Side-chain swaps in a minibinder against RecX

The target is the regulatory protein RecX from Flavobacteriales.

Target sequence: MKKNTLSYDEIKSKAQSYCAYQERCHMEVENKLRSYSTSKEEIDNIIYELIKNNYLNETRFAQAFSRGKFKFKNWGKMRIKMELEKRKVSKKNIELGMNEINEEDYKKKLDELFQKCINKFQKYDKQQMKKKIFDYLNYRGWEYDKIFNKLNEL

Starting binder: GMTKKELLKKYKKDLRRLARVMKKAGASDELIEETIGLMILILLDNPPLFEKVYKLLIRKYKKKIAAQ

In silico complex, binder last:
């Protein structure tokens, strides 16, 4: 099996399967196509075909990414945005993706995480507990002002 | 890297400014002390993060002053 002998149609078919398996961003598809030694012109053509045939949609990727990371990783919007930016997702599609997280759910999750952190770090003195809570929430990308508002309740 | 003493000396004016802005915004002395203490811990752990949080807190409290 020689990778360098794949035809354009074989590469296109592999790209279709790659996108069908899960939502993909443009950068992921480009990187996958480069792994087949695909030319720049062929990459551009395949991506155009994938978009035209609805296999590839950066908005759907950003929306699925945002919902999933918020729900299962408890990420705040700062980290979701940063990780989408690393994946070269457009500013517009990042905004559309993060809009999938309604404000009420966002506030509720922060409250739940804050209470979890209090229980987890209750052994520390107040100042060290606040630092531990700040680090926990900041790492997950919750906004600084929202973190400080919760910390001020202690 | 800088020592803890050098970091505190370098950012002393910023910490004092934050305290003054918070006081002008109506924050209690207790809240100011707790916030400055936390900001010192952040500074000693991660100076670039300190700068980001400092700028945001200054903006927040200046906005509260303007709303008075």
């Amino acid at each position: 099996m020689k990778k360098n002998t794949l035809s354009y149609d074989e590469i296109k078919s592999k790209a279709q399967s790659y996108c069908a398996y899960q939502e993909r961003c443009h950068m992921e598809v480009e990187n996958k196509l480069r792994s087949y030694s695909t030319s720049k012109e062929e990459i551009d053509n395949i991506i155009y075909e994938l978009i035209k045939n609805n296999y590839l949609n950066e908005t759907r990727f950003a929306q699925a990414f945002s919902r999933g990371k918020f729900k299962f990783k408890n990420w705040g919007k700062m980290r979701i945005k940063m990780e989408l930016e690393k994946r070269k997702v457009s500013k517009k599609n990042i905004e559309l993706g993060m809009n999938e997280i309604n404000e009420e759910d966002y506030k509720k999750k922060l409250d739940e995480l804050f209470q979890k952190c209090i229980n987890k770090f209750q052994k520390y003195d107040k100042q060290q507990m606040k630092k531990k809570i700040f680090d926990y929430l900041n790492y997950r990308g919750w906004e600084y002002d929202k973190i400080f508002n919760k910390l001020n309740e202690l | 890297g800088m020592t803890k003493k050098e970091l505190l000396k370098k950012y002393k004016k910023d910490l004092r400014r934050l305290a003054r802005v918070m006081k002008k915004a109506g924050a209690s002395d207790e809240l100011i002390e707790e916030t400055i203490g936390l900001m010192i811990l952040i500074l000693l752990d991660n100076p670039p993060l300190f700068e980001k949080v400092y700028k945001l807190l200054i903006r927040k409290y200046k906005k509260k002053i303007a709303a008075q």

All structures and binding effects described here are predicted, and none has been measured.

Problem: Each variant is built on and compared with the baseline, the best design so far, initially the starting binder. Binder Glu34 forms salt bridges with target Lys126 and Lys130. What does Glu34→Gln do?

Solution: The swap is computed to be unfavorable, and the model cannot place the binder reliably. Glutamine is similar in size but neutral, so the lysines probably call for a negative charge.

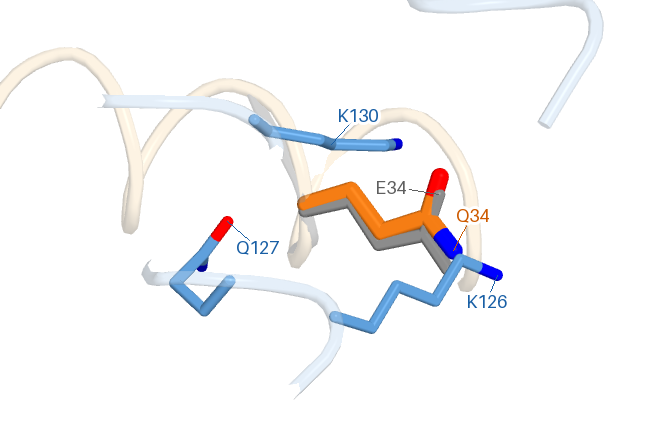
Glu34→Gln, with the old side chain gray, the new one orange, and target Lys126, Gln127 and Lys130 blue. In every panel, a dashed line is a polar contact in that particular model; the text follows the consensus of the predictions, so the two can differ.

Problem: Binder Ile42 rests against target Lys131 and Phe134. How does Ile42→Ala fare?

Solution: The variant is less likely to bind, by the model. No dependable complex emerges, perhaps because alanine is too short to cover the aromatic ring and the lysine's hydrocarbon stem.

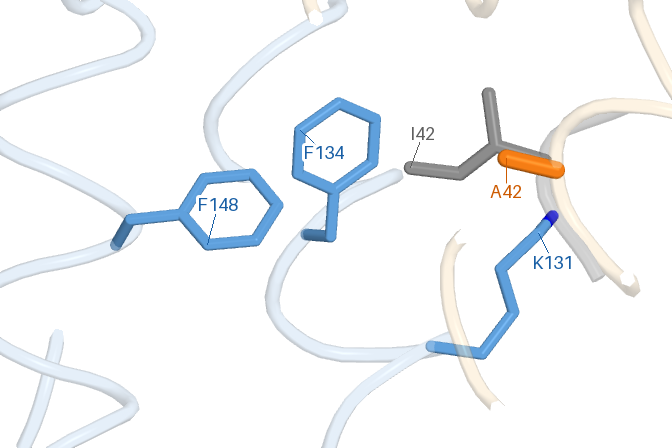
Ile42→Ala beside target Lys131, Phe134 and Phe148.

Problem: Binder Lys60, on helix 3, hydrogen-bonds to target Asn149. What follows from Lys60→Tyr?

Solution: The computed effect is unfavorable, and the binder's placement becomes uncertain. A rigid ring may fit poorly where a flexible lysine lies.

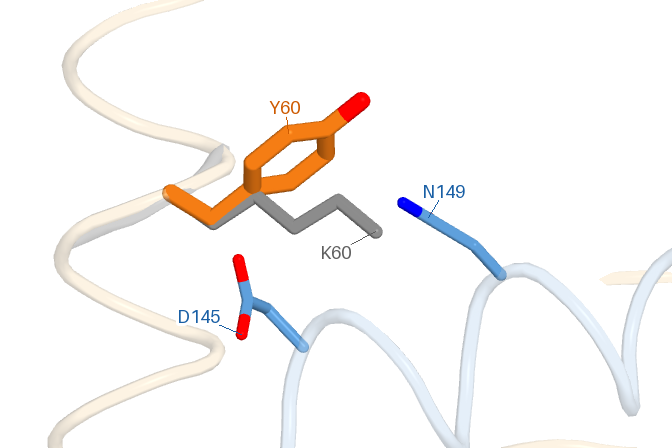
Lys60→Tyr near target Asp145 and Asn149.

Problem: Binder Arg16, on helix 1, has no lasting contact with the target. What about Arg16→Lys?

Solution: The swap is computed to be favorable and joins the baseline. Lys16 makes no lasting contact either, so the contacts do not explain the gain.

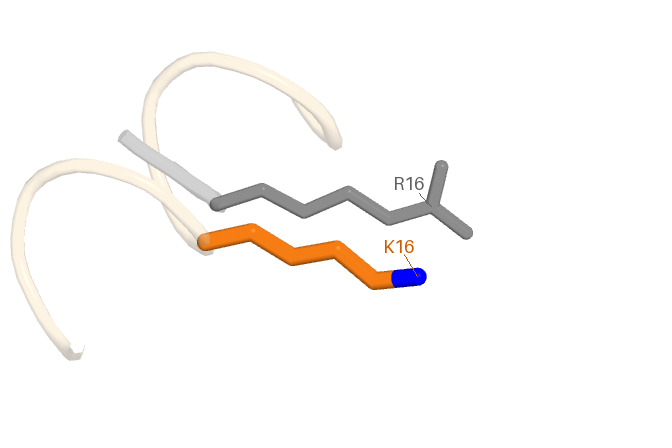
Arg16→Lys, with no target residue near enough to draw.

Problem: Binder Asp45 lies against target Lys131 and forms a salt bridge with it, near the like-charged target Asp135. Binder Leu49 touches target Phe134 and Tyr144. What do Asp45→Gly and Leu49→Val do together?

Solution: By the model, this variant is more likely to bind, and both swaps carry forward. Gly45 has no stable contact, Val49 keeps both aromatic partners, and binder Lys52 now meets target Tyr144. Less charge repulsion or a closer fit could be responsible, but this variant cannot separate the swaps.

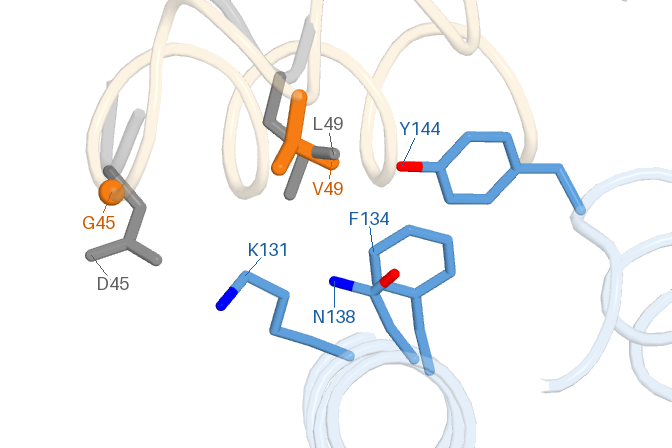
Asp45→Gly and Leu49→Val with target Lys131, Phe134, Asn138 and Tyr144.

Problem: Binder Leu41, on helix 2, lies against target Gln127 and Lys131. What happens with Leu41→Asp?

Solution: The swap is computed to be strongly unfavorable, leaving no trustworthy arrangement. Despite the lysine's charge, this spot seems to want nonpolar contact along the target's side-chain stems.

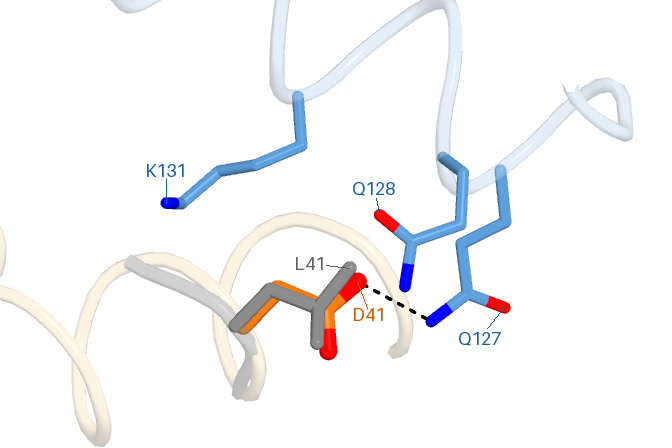
Leu41→Asp beside target Gln127, Gln128 and Lys131.

Problem: In the current baseline, binder Ile42 touches target Lys131, Phe134 and Phe148. How does Ile42→Val compare?

Solution: Binding is much less likely, by the model. Val42 keeps Lys131 and Phe134 but loses Phe148, which binder Met39 now touches, and binder Leu56 loses target Asp145. As with alanine, shortening probably leaves the site underfilled.

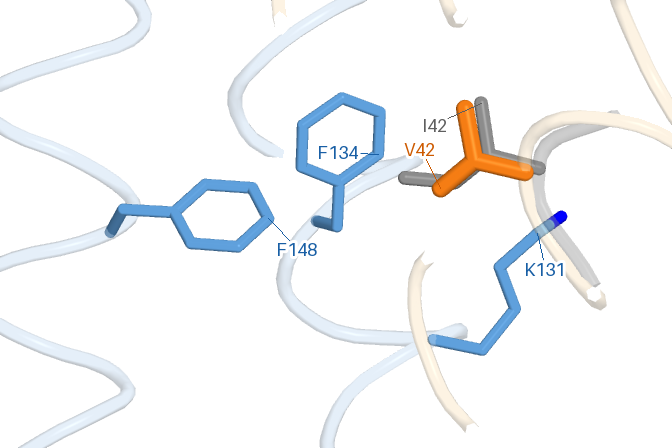
Ile42→Val with target Lys131, Phe134 and Phe148.

Problem: Binder Gly37, on helix 2, only grazes target Gln127. What does Gly37→Ala do?

Solution: The swap is computed to be about neutral, so the baseline keeps glycine. Alanine does settle against Gln127, but an added contact need not bring a gain.

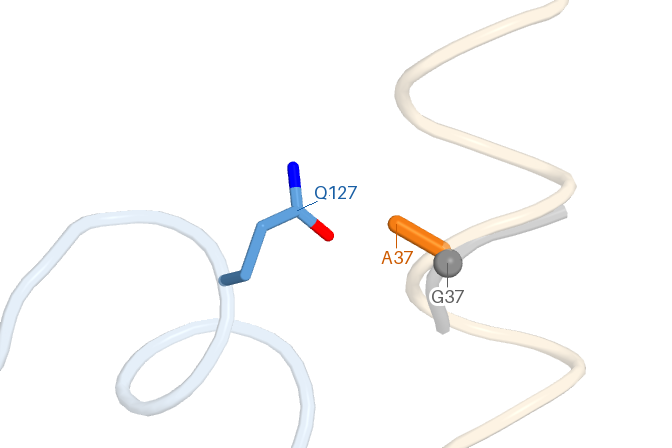
Gly37→Ala next to target Gln127.

Problem: Binder Leu38, on helix 2, sits among target Lys130, Lys131 and Phe148. What is the effect of Leu38→Val?

Solution: The model makes binding far less likely and finds no convincing placement. Valine, shorter and branched nearer the backbone, may not reach these partners.

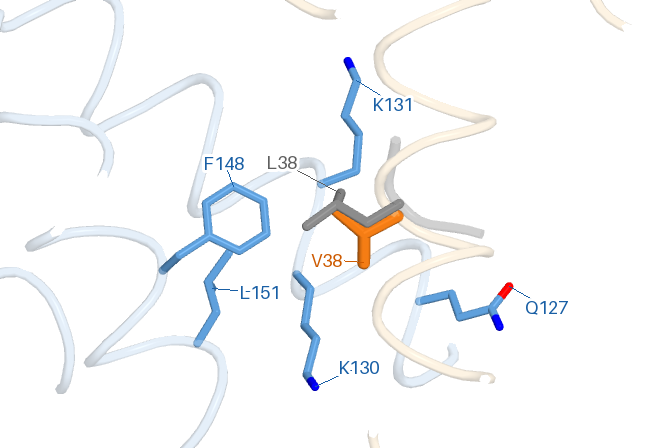
Leu38→Val among target Gln127, Lys130, Lys131, Phe148 and Leu151.

Problem: How does Leu38→Phe fare against the same target lysines and Phe148?

Solution: It is computed to be highly unfavorable, again without a reliable complex. Since both a smaller and a larger nonpolar residue lose, shape appears to matter.

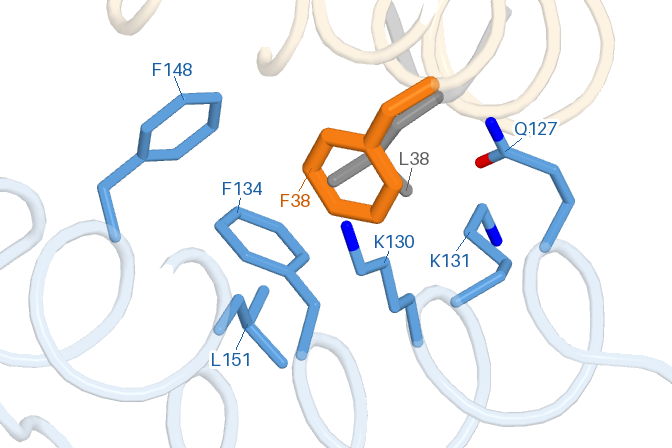
Leu38→Phe among target Lys130, Lys131, Phe134, Phe148 and Leu151.

Problem: Binder Lys52, on helix 3, leans on target Tyr144. What comes of Lys52→Tyr?

Solution: The variant is far less likely to bind, by the model. Tyr52 still touches Tyr144, so the contacts leave the loss unexplained.

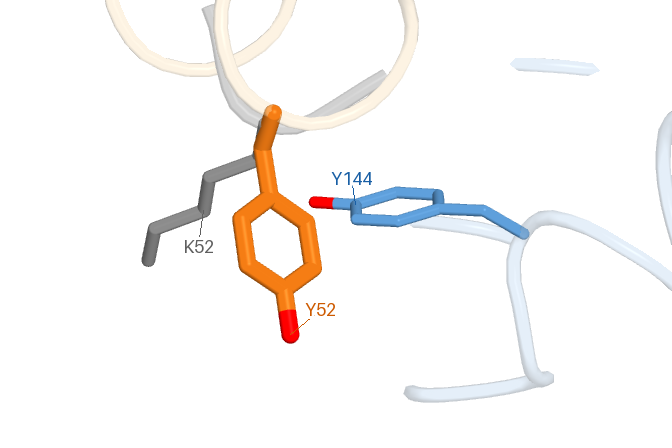
Lys52→Tyr beside target Tyr144.

Problem: Binder Leu38 meets target Lys130, Lys131 and Phe148, while binder Lys52 meets target Tyr144. What if Leu38→Val and Lys52→Arg are combined?

Solution: The pair is computed to be strongly unfavorable. The binder moves to another site, with its Val38 on target Tyr48 and the target's own Lys52. Binder Arg52 forms salt bridges with target Glu30 and Asp44 and rests against the latter. These contacts probably reflect loss of the original fit.

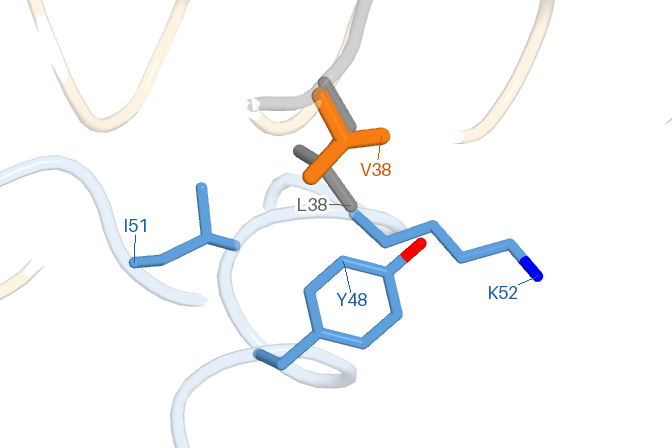
Leu38→Val with target Tyr48, Ile51 and Lys52.

Problem: What does Lys52→Arg do alone, replacing the binder lysine that touches target Tyr144?

Solution: By the model, binding is much less likely, and no placement is secure. Arginine keeps the positive charge, so lysine's slimmer shape may be what counts, which would also fit the tyrosine result.

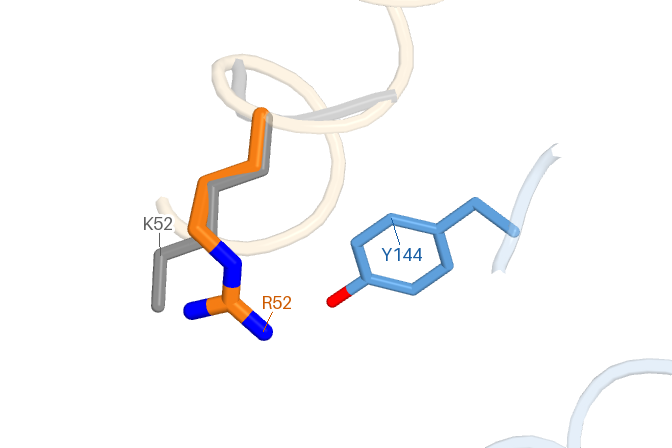
Lys52→Arg beside target Tyr144.

Problem: Binder Leu41 covers target Gln127 and Lys131. How does Leu41→Gly turn out?

Solution: The computed effect is very unfavorable, with no well-defined complex. Like aspartate, glycine removes nonpolar surface and suits a helix less well, and either could explain the loss.

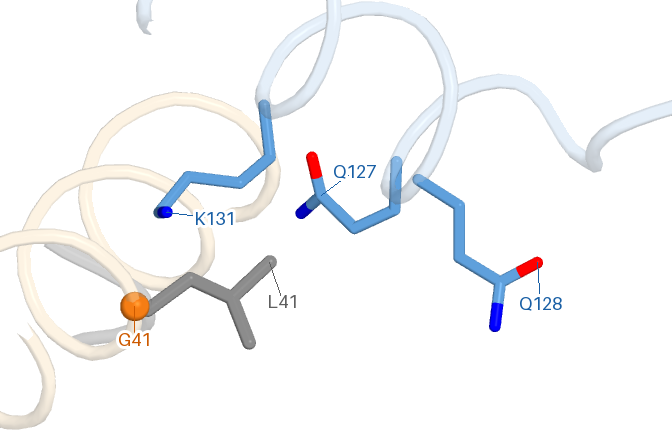
Leu41→Gly near target Gln127, Gln128 and Lys131.

Problem: What does Leu38→Glu do where the binder meets target Lys130, Lys131 and Phe148?

Solution: This variant is far less likely to bind, by the model, and its position is unresolved. The nearby lysines apparently cannot compensate for losing leucine's fit and putting a charge beside Phe148.

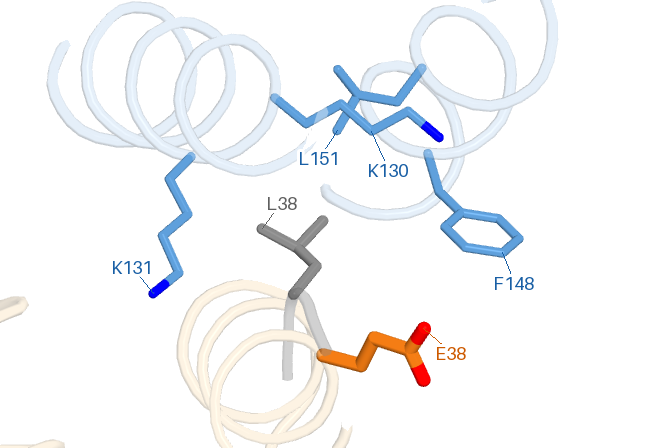
Leu38→Glu among target Lys130, Lys131, Phe148 and Leu151.

Problem: Binder Val49, on helix 3, contacts target Phe134 and Tyr144. What happens with Val49→Leu, which restores the starting residue while keeping Gly45?

Solution: The reversal is computed to be strongly unfavorable, and the binder has no reliable placement. This isolates valine as important, at least alongside Gly45. Its smaller size may let the helix sit closer to the target's rings.

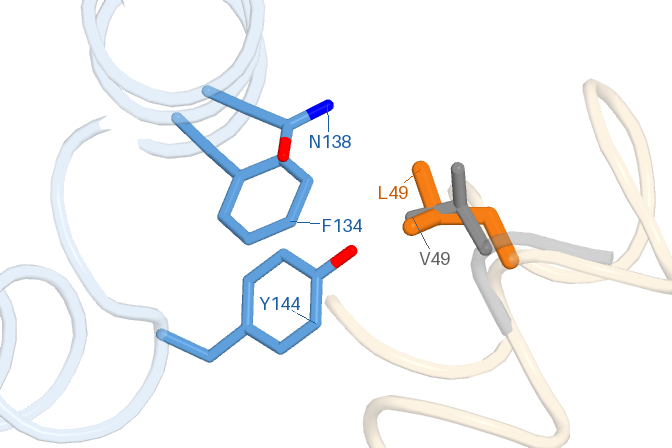
Val49→Leu with target Phe134, Asn138 and Tyr144.

Problem: Binder Leu57, on helix 3, rests on target Phe148. What about Leu57→Gln?

Solution: Binding becomes less likely, by the model. Gln57 still touches Phe148, now joined by binder Met39, while binder Leu56 loses target Asp145. A polar amide is probably a poorer partner for the ring.

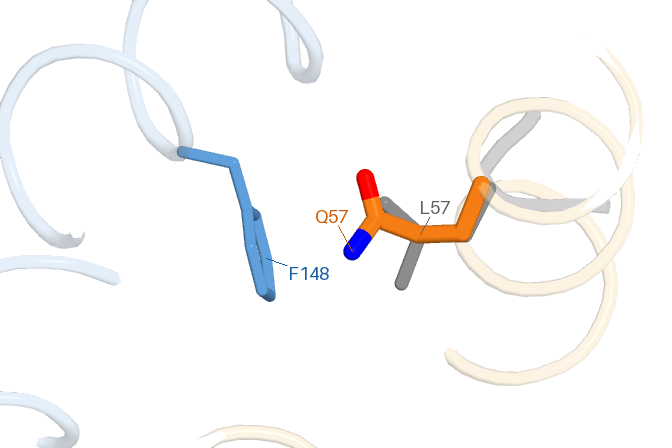
Leu57→Gln beside target Phe148.

Problem: Leu38→Ile puts an isomer in place of the binder leucine touching target Lys130, Lys131 and Phe148. How does it compare?

Solution: It is computed to be highly unfavorable and yields no dependable complex. Size and nonpolar character are preserved, so the site seems to select leucine's particular branching.

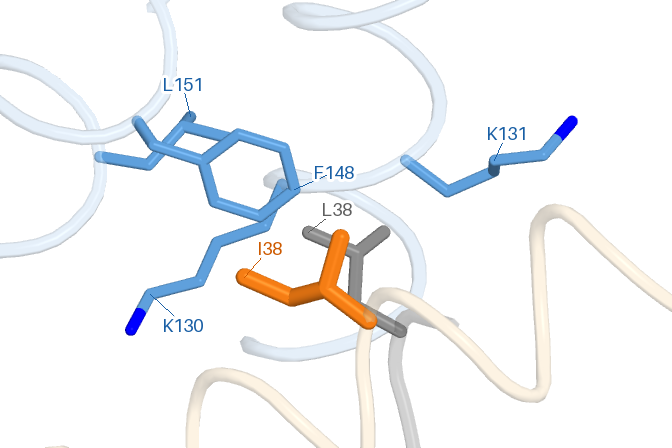
Leu38→Ile among target Lys130, Lys131, Phe148 and Leu151.

Problem: Binder Leu56, on helix 3, lies against target Tyr144 and Asp145. What does Leu56→Phe do?

Solution: The variant is more likely to bind, by the model, and becomes the baseline. Phe56 keeps both partners, and its broad ring may suit Tyr144 better. Binder Lys60 loses its hydrogen bond to target Asn149, suggesting that this bond is dispensable.

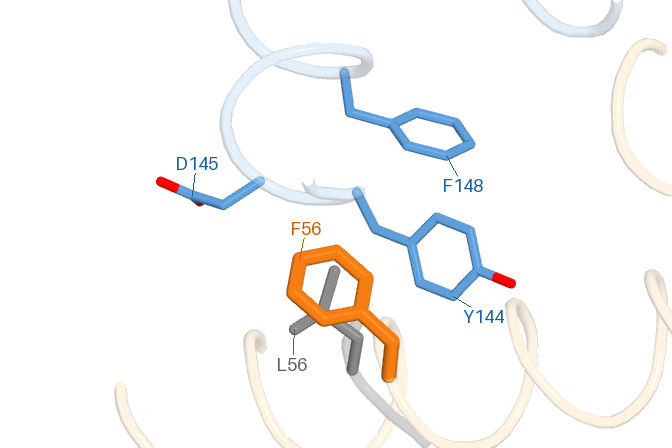
Leu56→Phe with target Tyr144, Asp145 and Phe148.

The best design overall carries Arg16→Lys, Asp45→Gly, Leu49→Val and Leu56→Phe. By the model, it is far more likely to bind than the starting binder, and its interface is predicted with confidence.

Final binder: GMTKKELLKKYKKDLKRLARVMKKAGASDELIEETIGLMILILLGNPPVFEKVYKFLIRKYKKKIAAQ

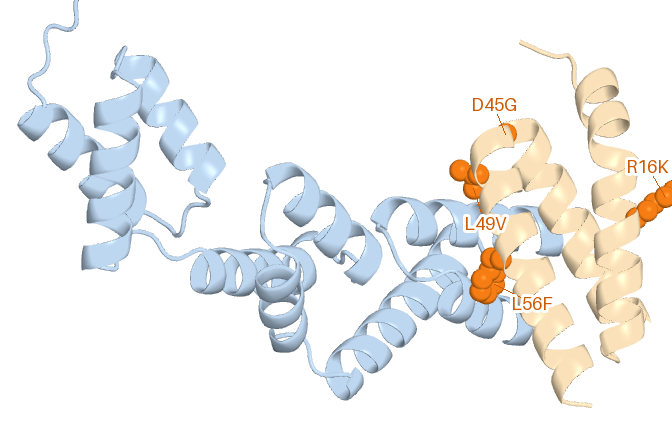
The final complex, with the target pale blue, the binder pale orange, and side chains that differ from the start as orange spheres.

The predictions favor a binder that lays two helices over target Phe134, Tyr144 and Phe148 and the stems of target Lys130 and Lys131. On binder helix 2, they favor a negative charge at position 34, where glutamate pairs with target Lys126 and Lys130 and makes a backbone hydrogen bond with target Gln127. They also favor closely fitted nonpolar residues: Leu38 against target Lys130, Lys131 and Phe148, Leu41 along target Gln127, Gln128 and Lys131, and Ile42 against target Lys131 and Phe134.

On binder helix 3, the predictions favor a compact Val49 on target Phe134, Lys52 and an aromatic Phe56 on target Tyr144, and a nonpolar Leu57 on target Phe148. Binder Val53 touches all three rings, though no variant tests it. Lysine is also preferred to arginine at binder position 16 and to tyrosine at 60.

The predictions argue against neutralizing binder Glu34, shortening Leu41 or Ile42, making Leu57 polar, or placing acids at 38 or 41 simply because target lysines are near. Even conservative swaps at binder positions 38, 42, 49 and 52 carry large computed penalties, so this target appears to care about a side chain's shape as well as its chemical class.